# Mutations in a minibinder against THEM4

The target is acyl-coenzyme A thioesterase THEM4 from Clostridia.

Target sequence: MRRMESDNCFVCGSLNPIGLHLDITEGEGWARALWTVEKPYVGYEGMLHGGIMASIMDDLMAHALYYTDLDVVTAHLELDYKVPVHVGERIECEAQVTEFGTGRSIRAQGTIKREGAVAARAKGVMVIVKAPGQEV

Starting binder sequence: GEKERILEEMAKEIEKFFNENDTPESREGLRRALEAVEKLAEKGLSAEDLEKFLRIVRFLLKLQKKNGGPPKKVAEIIYEILVNL

Here is the predicted structure of the unmutated complex.
Amino acid sequence: MRRMESDNCFVCGSLNPIGLHLDITEGEGWARALWTVEKPYVGYEGMLHGGIMASIMDDLMAHALYYTDLDVVTAHLELDYKVPVHVGERIECEAQVTEFGTGRSIRAQGTIKREGAVAARAKGVMVIVKAPGQEV
Amino acid sequence: GEKERILEEMAKEIEKFFNENDTPESREGLRRALEAVEKLAEKGLSAEDLEKFLRIVRFLLKLQKKNGGPPKKVAEIIYEILVNL
């Protein structure tokens, strides 16, 4: 039986009344979303809050592992912000798994692009907390 | 049966990975990784759950082939995922 996605996730949950409602496409070790930035998610004057970009990267990295049915939690997330993103701009968000490491760790990376240019880069480390058939 | 087929396929994928470069380190890595498959088999998991582990092993080996790394490290990652989770 397939594990259900969270309906209340801030990033992709369809039932979260203040969420981004991203339509995320995923495959084996990757995830992508397109989003036109909306007014409620600003930091400074018309600019997308950097914390919102971080939440998008975090969620996509988890989606990149959904086909494995592994349950993971984020242990580390870094973003480097290159250029600002403004309300009304369309961004391309992607993440991919890059490595299974020791200690149940999984590394991933991601980008947010605006008009083909990188607006932010992300690196993350997730830790496996449940495998298929494991009792929680 | 179906469980045996999945476990055999998993072992085959692991053998293919470690046998690509026949060294003492690769032989020990292979032995360790195959031990992990044997221990997974002892857990009594459903065929559905075993198939999920096969997908994980395939993806893990694909990434490790691309990234490289010592056979011992790869074997320990496989062992951790199949046995210690």

All structures and changes in binding described here are predicted, not measured.

## Helix 3 and the binder's C terminus

Following mutation of Leu63 to Ala in binder helix 3, the target is predicted to be bound less well than by the starting design, which remains the template for further variants. Leucine rests against target strand residues Thr98 and Phe100, whereas alanine hardly reaches them. Binder Arg55 also loses its hydrogen bond to the backbone of target Tyr67. A methyl group is probably too small to cover this surface.

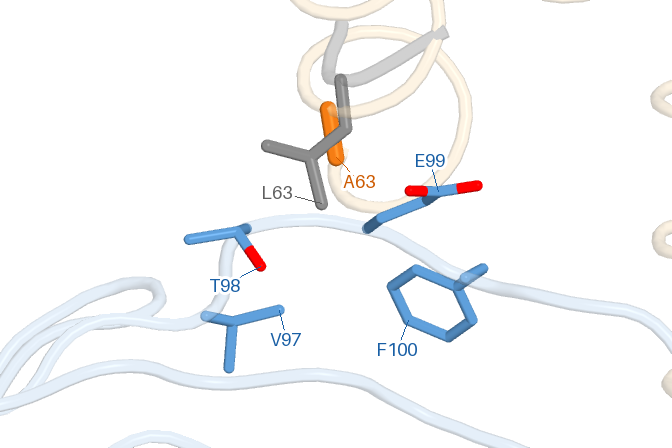
Leu63 to Ala beside target Thr98 and Phe100, with the old side chain in gray, the new one in orange and target residues in blue. The close-ups each come from a single predicted structure, whose polar contacts are dashed; the text counts only contacts that most of the models share.

If Lys52 to Tyr is introduced in helix 3, the template is expected to remain the better binder. Lysine forms a salt bridge with target Asp69 and lies against Pro132. The uncharged tyrosine instead meets target Leu70 and Lys130, hydrogen bonding to the latter's backbone. The binder shifts, and its Ile56 leaves target Thr68 and Pro132, losses that the new contacts apparently do not offset.

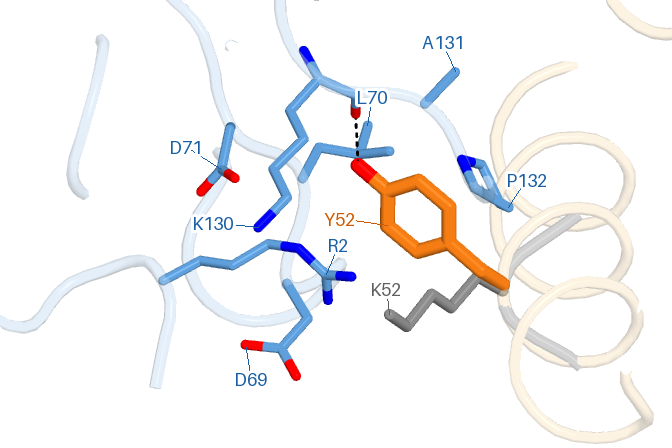
Lys52 to Tyr near target Asp69, Leu70, Lys130 and Pro132, with the old binder superposed on the new pose.

If Leu85 to Ser is applied to the binder's C terminus, predicted binding goes down. Leucine contacts target Arg104, Ile128 and Ala131, while the small, polar serine only grazes Ala131 and Gln134. The binder moves, breaking the salt bridge between its Lys52 and target Asp69, which suggests that the terminal leucine acts as a nonpolar anchor.

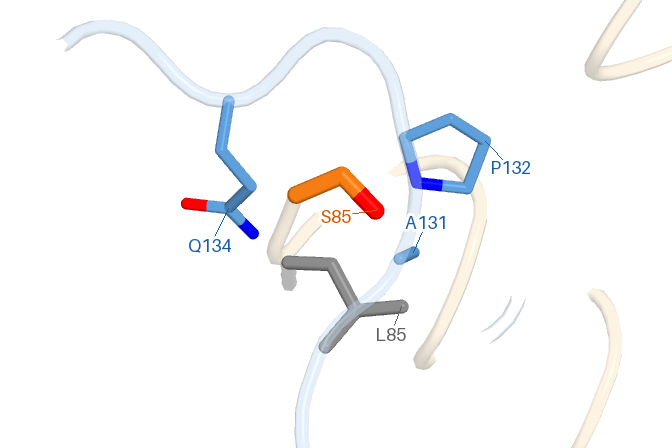
Leu85 to Ser near target Ala131, Pro132 and Gln134, with the old binder superposed on the new pose.

## Helix 3 along the target's strands and loops

Modelling Leu63 to Val suggests better binding to the target, and this variant becomes the template. Valine keeps the contact with target Phe100 and exchanges Thr98 for Glu99, while the salt bridge to target Asp69 passes from binder Lys52 to Arg55. Given the result with alanine, the site seems to suit a compact side chain that is still large enough to reach the strand.

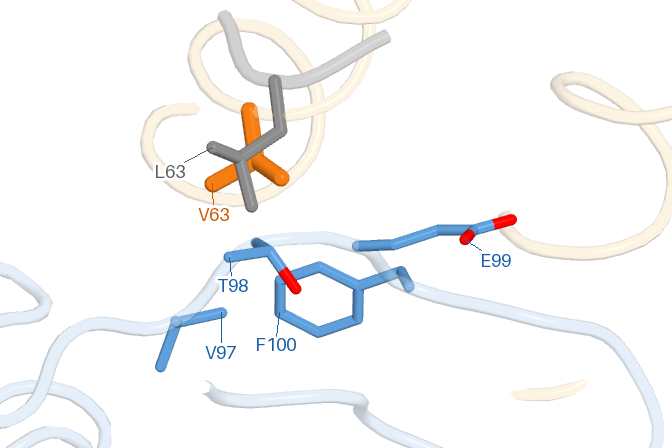
Leu63 to Val beside target Thr98, Glu99 and Phe100.

For the Phe59 to Leu variant, one turn earlier in the helix, the computed result is a gain in binding, and the mutation is carried forward with Val63. Leucine retains the ring's contacts with target Gly29, Thr68 and Phe100 but gives up Glu28 and Val97. Binder Val63 now reaches target Val97 and Thr98, although it leaves Phe100. The smaller side chain may let the helix settle more favorably against the strand.

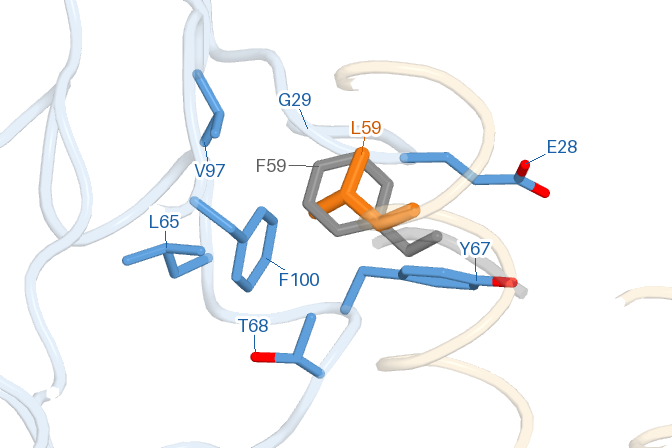
Phe59 to Leu among target Glu28, Gly29, Thr68, Val97 and Phe100.

Following Leu60 to Glu, the target is predicted to be bound far less well than by the template. Leucine lies against target Phe100. The variant cannot be placed reliably on the target, so its contacts are unknown, but burying a carboxylate against an aromatic ring would probably be costly.

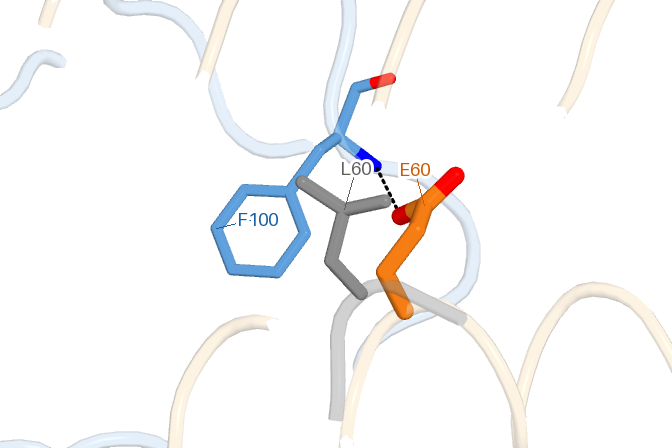
Leu60 to Glu with target Phe100.

If Lys66 to Arg is introduced late in helix 3, the variant is expected to roughly match the template as a binder, and it is not retained. Neither side chain touches the target consistently, and the positive charge is preserved.

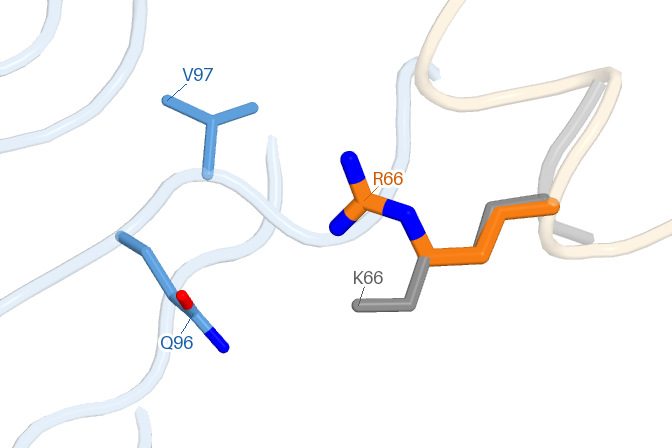
Lys66 to Arg with target Gln96 and Val97.

If Asn67 to Gln is applied at the next position, predicted binding stays about flat and the template is unchanged. Asparagine hydrogen bonds to the backbone of target Thr98, whereas the longer amide only brushes Thr98 and Glu99. That bond therefore seems to contribute little.

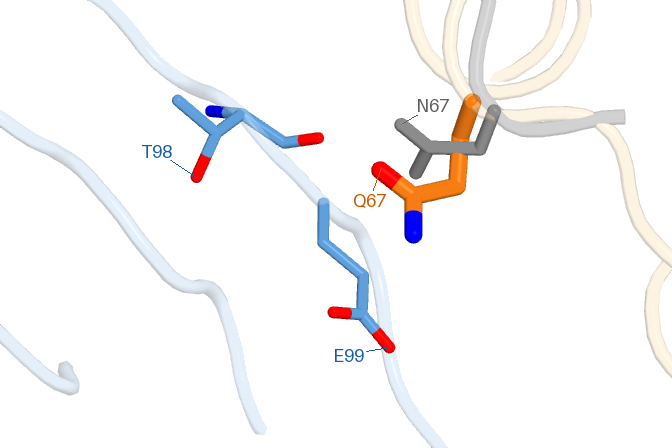
Asn67 to Gln beside target Thr98 and Glu99.

Modelling Lys52 to His together with Gln64 to Arg, both in helix 3, suggests essentially unchanged binding, and neither is kept. Histidine stays against target Asp69 and Pro132 and adds Thr68, but lacks the salt bridge. Arginine preserves glutamine's hydrogen bond to the backbone of target Phe100 and adds a salt bridge to Glu99. A loss and a gain may cancel, or both mutations may matter little.

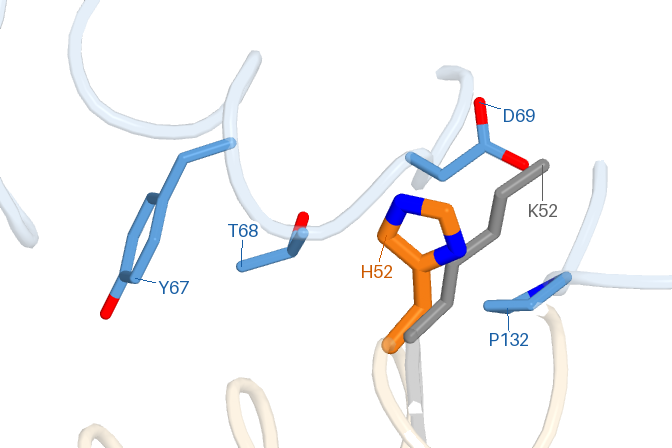
Lys52 to His near target Thr68, Asp69 and Pro132.

For the Leu60 to Val variant, the computed result is a loss of binding relative to the template. Both residues touch target Phe100, so the contacts offer no clear explanation. The shorter valine may cover the ring less completely.

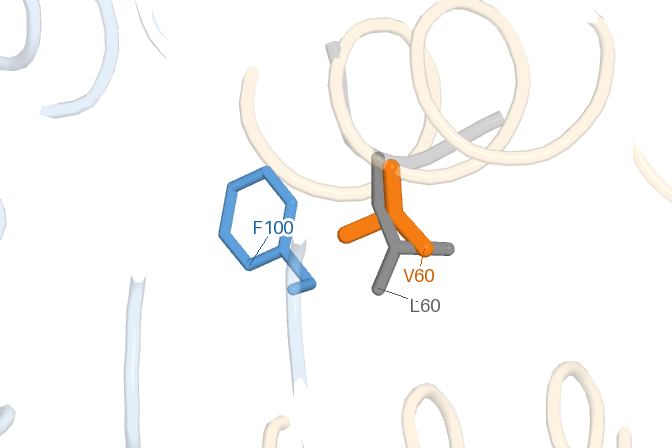
Leu60 to Val beside target Phe100.

## Helices 3 and 4 around target residues 100 to 105

Following Glu80 to Trp in helix 4, the target is predicted to be bound less well than by the template. Glutamate hydrogen bonds to the backbone of target Arg104, whereas tryptophan simply leans on Gly103 in the same loop. The bond from binder Gln64 to the backbone of target Phe100 also disappears. This loop's backbone probably suits a hydrogen bond acceptor better than a bulky ring.

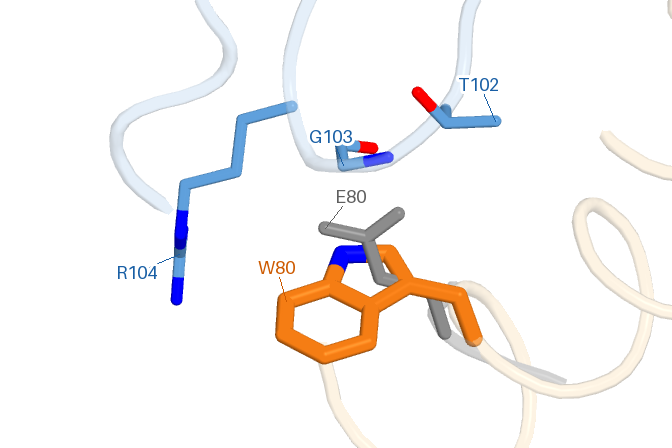
Glu80 to Trp beside target Thr102, Gly103 and Arg104.

If Leu59 to Phe and Gln64 to Met are introduced together in helix 3, the template is expected to remain the better binder. The restored phenylalanine regains target Glu28 and Val97, while methionine touches target Phe100 without glutamine's hydrogen bond to its backbone. The outcome agrees with the earlier preference for leucine at position 59, although the share due to methionine cannot be separated.

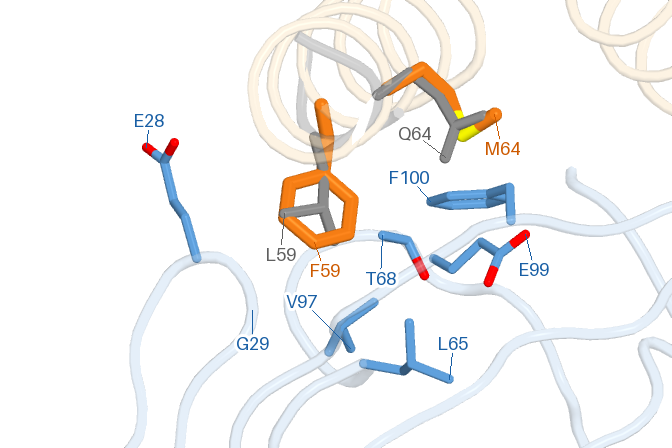
Leu59 to Phe and Gln64 to Met near target Glu28, Thr68, Val97 and Phe100.

If Phe53 to Arg in helix 3 and Ile81 to Tyr in helix 4 are applied together, predicted binding goes up, and both enter the template. Phenylalanine lies against target Ala131 and Pro132; arginine keeps the proline contact and hydrogen bonds to its backbone. Tyrosine preserves isoleucine's contacts with target Phe100 and Ile128 and adds hydrogen bonds to the backbone of Gly101 and Ser105, as its hydroxyl can both donate and accept. Pairing with these backbone groups plausibly explains the gain, but neither mutation is tested alone.

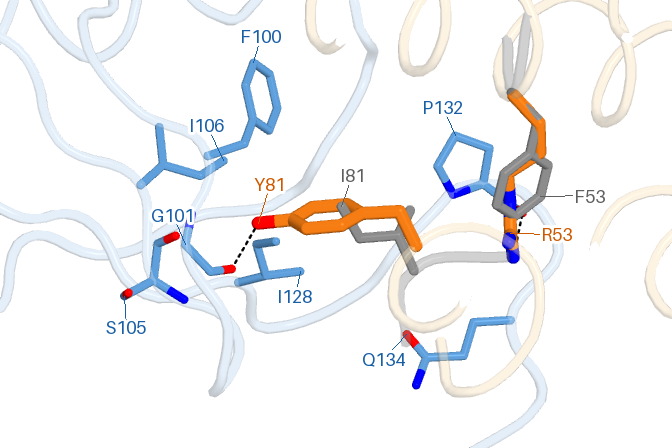
Ile81 to Tyr and Phe53 to Arg with target Phe100, Gly101, Ser105, Ile128 and Pro132.

## The face of helix 3 and positions beyond it

Modelling Arg31 to Lys in helix 2 suggests essentially unchanged binding, and the template stands. Both residues are positively charged, and neither makes a lasting contact with the target.

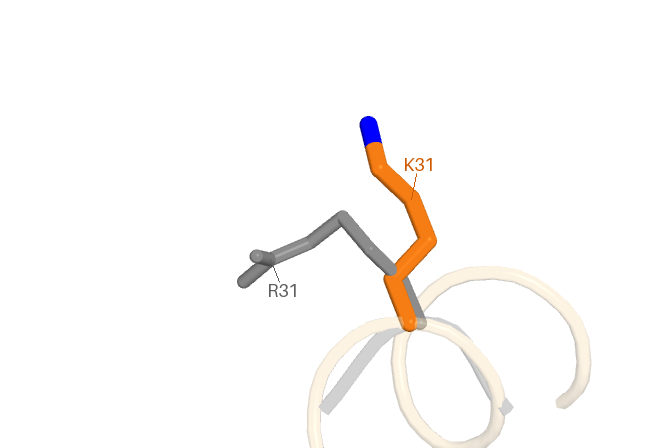
Arg31 to Lys, with no target residue near enough to be drawn.

For the variant combining Leu60 to Ile in helix 3 with Lys72 to Arg in helix 4, the computed result is approximate parity with the template, and neither is adopted. Isoleucine maintains the contact with target Phe100, and position 72 has no stable partner on the target before or after. Set beside the valine and glutamate variants, this suggests that position 60 needs a nonpolar side chain of about leucine's size.

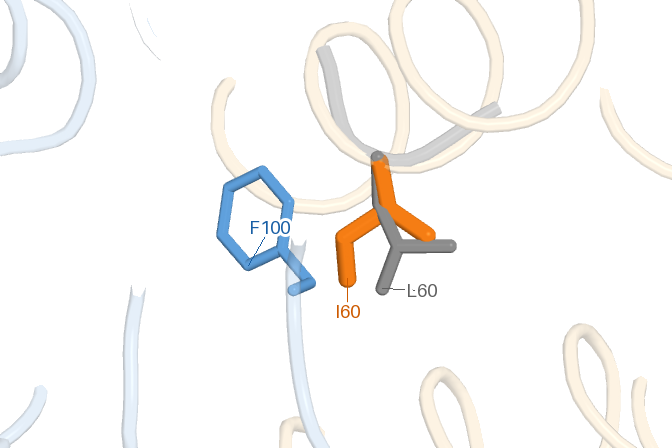
Leu60 to Ile beside target Phe100.

Following Ile56 to Glu in helix 3, the target is predicted to be bound far less well than by the template. Isoleucine sits among target Thr68, Leu70 and Pro132, and glutamate keeps only Leu70. The likely cause is lost packing together with a charge placed in largely nonpolar surroundings.

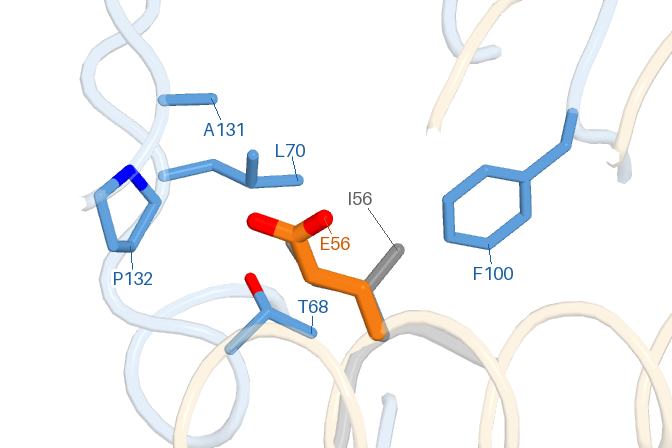
Ile56 to Glu among target Thr68, Leu70, Phe100 and Pro132.

If Gly1 to Ser is introduced at the binder's N terminus, the variant is expected to bind about as well as the template, and it is not retained. Neither residue engages the target consistently.

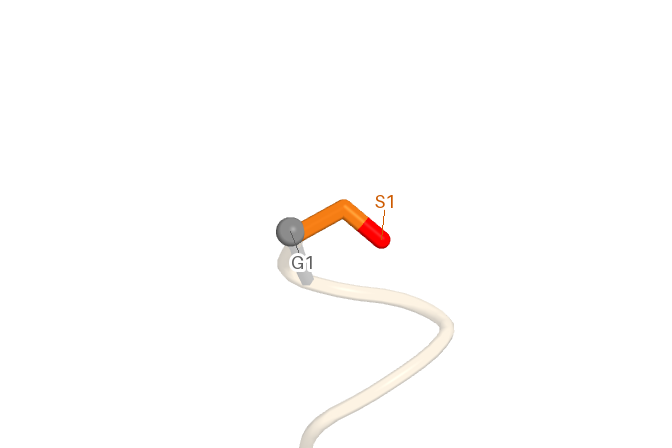
Gly1 to Ser, with no target residue within drawing range.

## The complete interface

The best design carries Phe53 to Arg, Phe59 to Leu, Leu63 to Val and Ile81 to Tyr. It is predicted to bind far better than the starting design, and its interface is modelled with confidence.

Final binder sequence: GEKERILEEMAKEIEKFFNENDTPESREGLRRALEAVEKLAEKGLSAEDLEKRLRIVRLLLKVQKKNGGPPKKVAEIIYEYLVNL

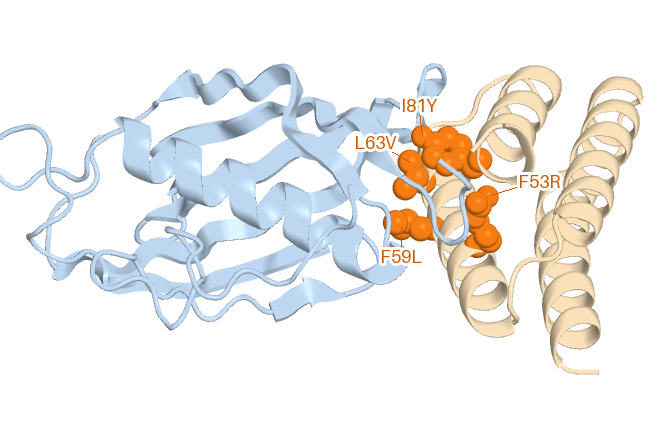
The final complex, with the target in pale blue, the binder in pale orange and side chains that differ from the start as orange spheres.

The predictions favor an aliphatic face on binder helix 3, sized position by position. Binder Ile56 fits among target Thr68, Leu70 and Pro132, while positions 59, 60 and 63 gather around target Phe100. Leucine is preferred to phenylalanine at 59, leucine or isoleucine suits 60, and valine is preferred to both leucine and alanine at 63. Binder Leu85 adds a nonpolar anchor near target Ile128 and Ala131.

Around this core, the predictions favor polar groups that meet the target's loops and backbone: binder Lys52 at target Asp69, binder Glu80 at the backbone of target Gly103 and Arg104, and binder Arg53 and Tyr81, supported only as a pair, at the backbone of target Pro132, Gly101 and Ser105. They most strongly disfavor glutamate at binder positions 56 and 60, and also argue against valine at 60, alanine at 63, serine at 85, tyrosine at 52 and tryptophan at 80. Conservative changes away from the interface make little predicted difference.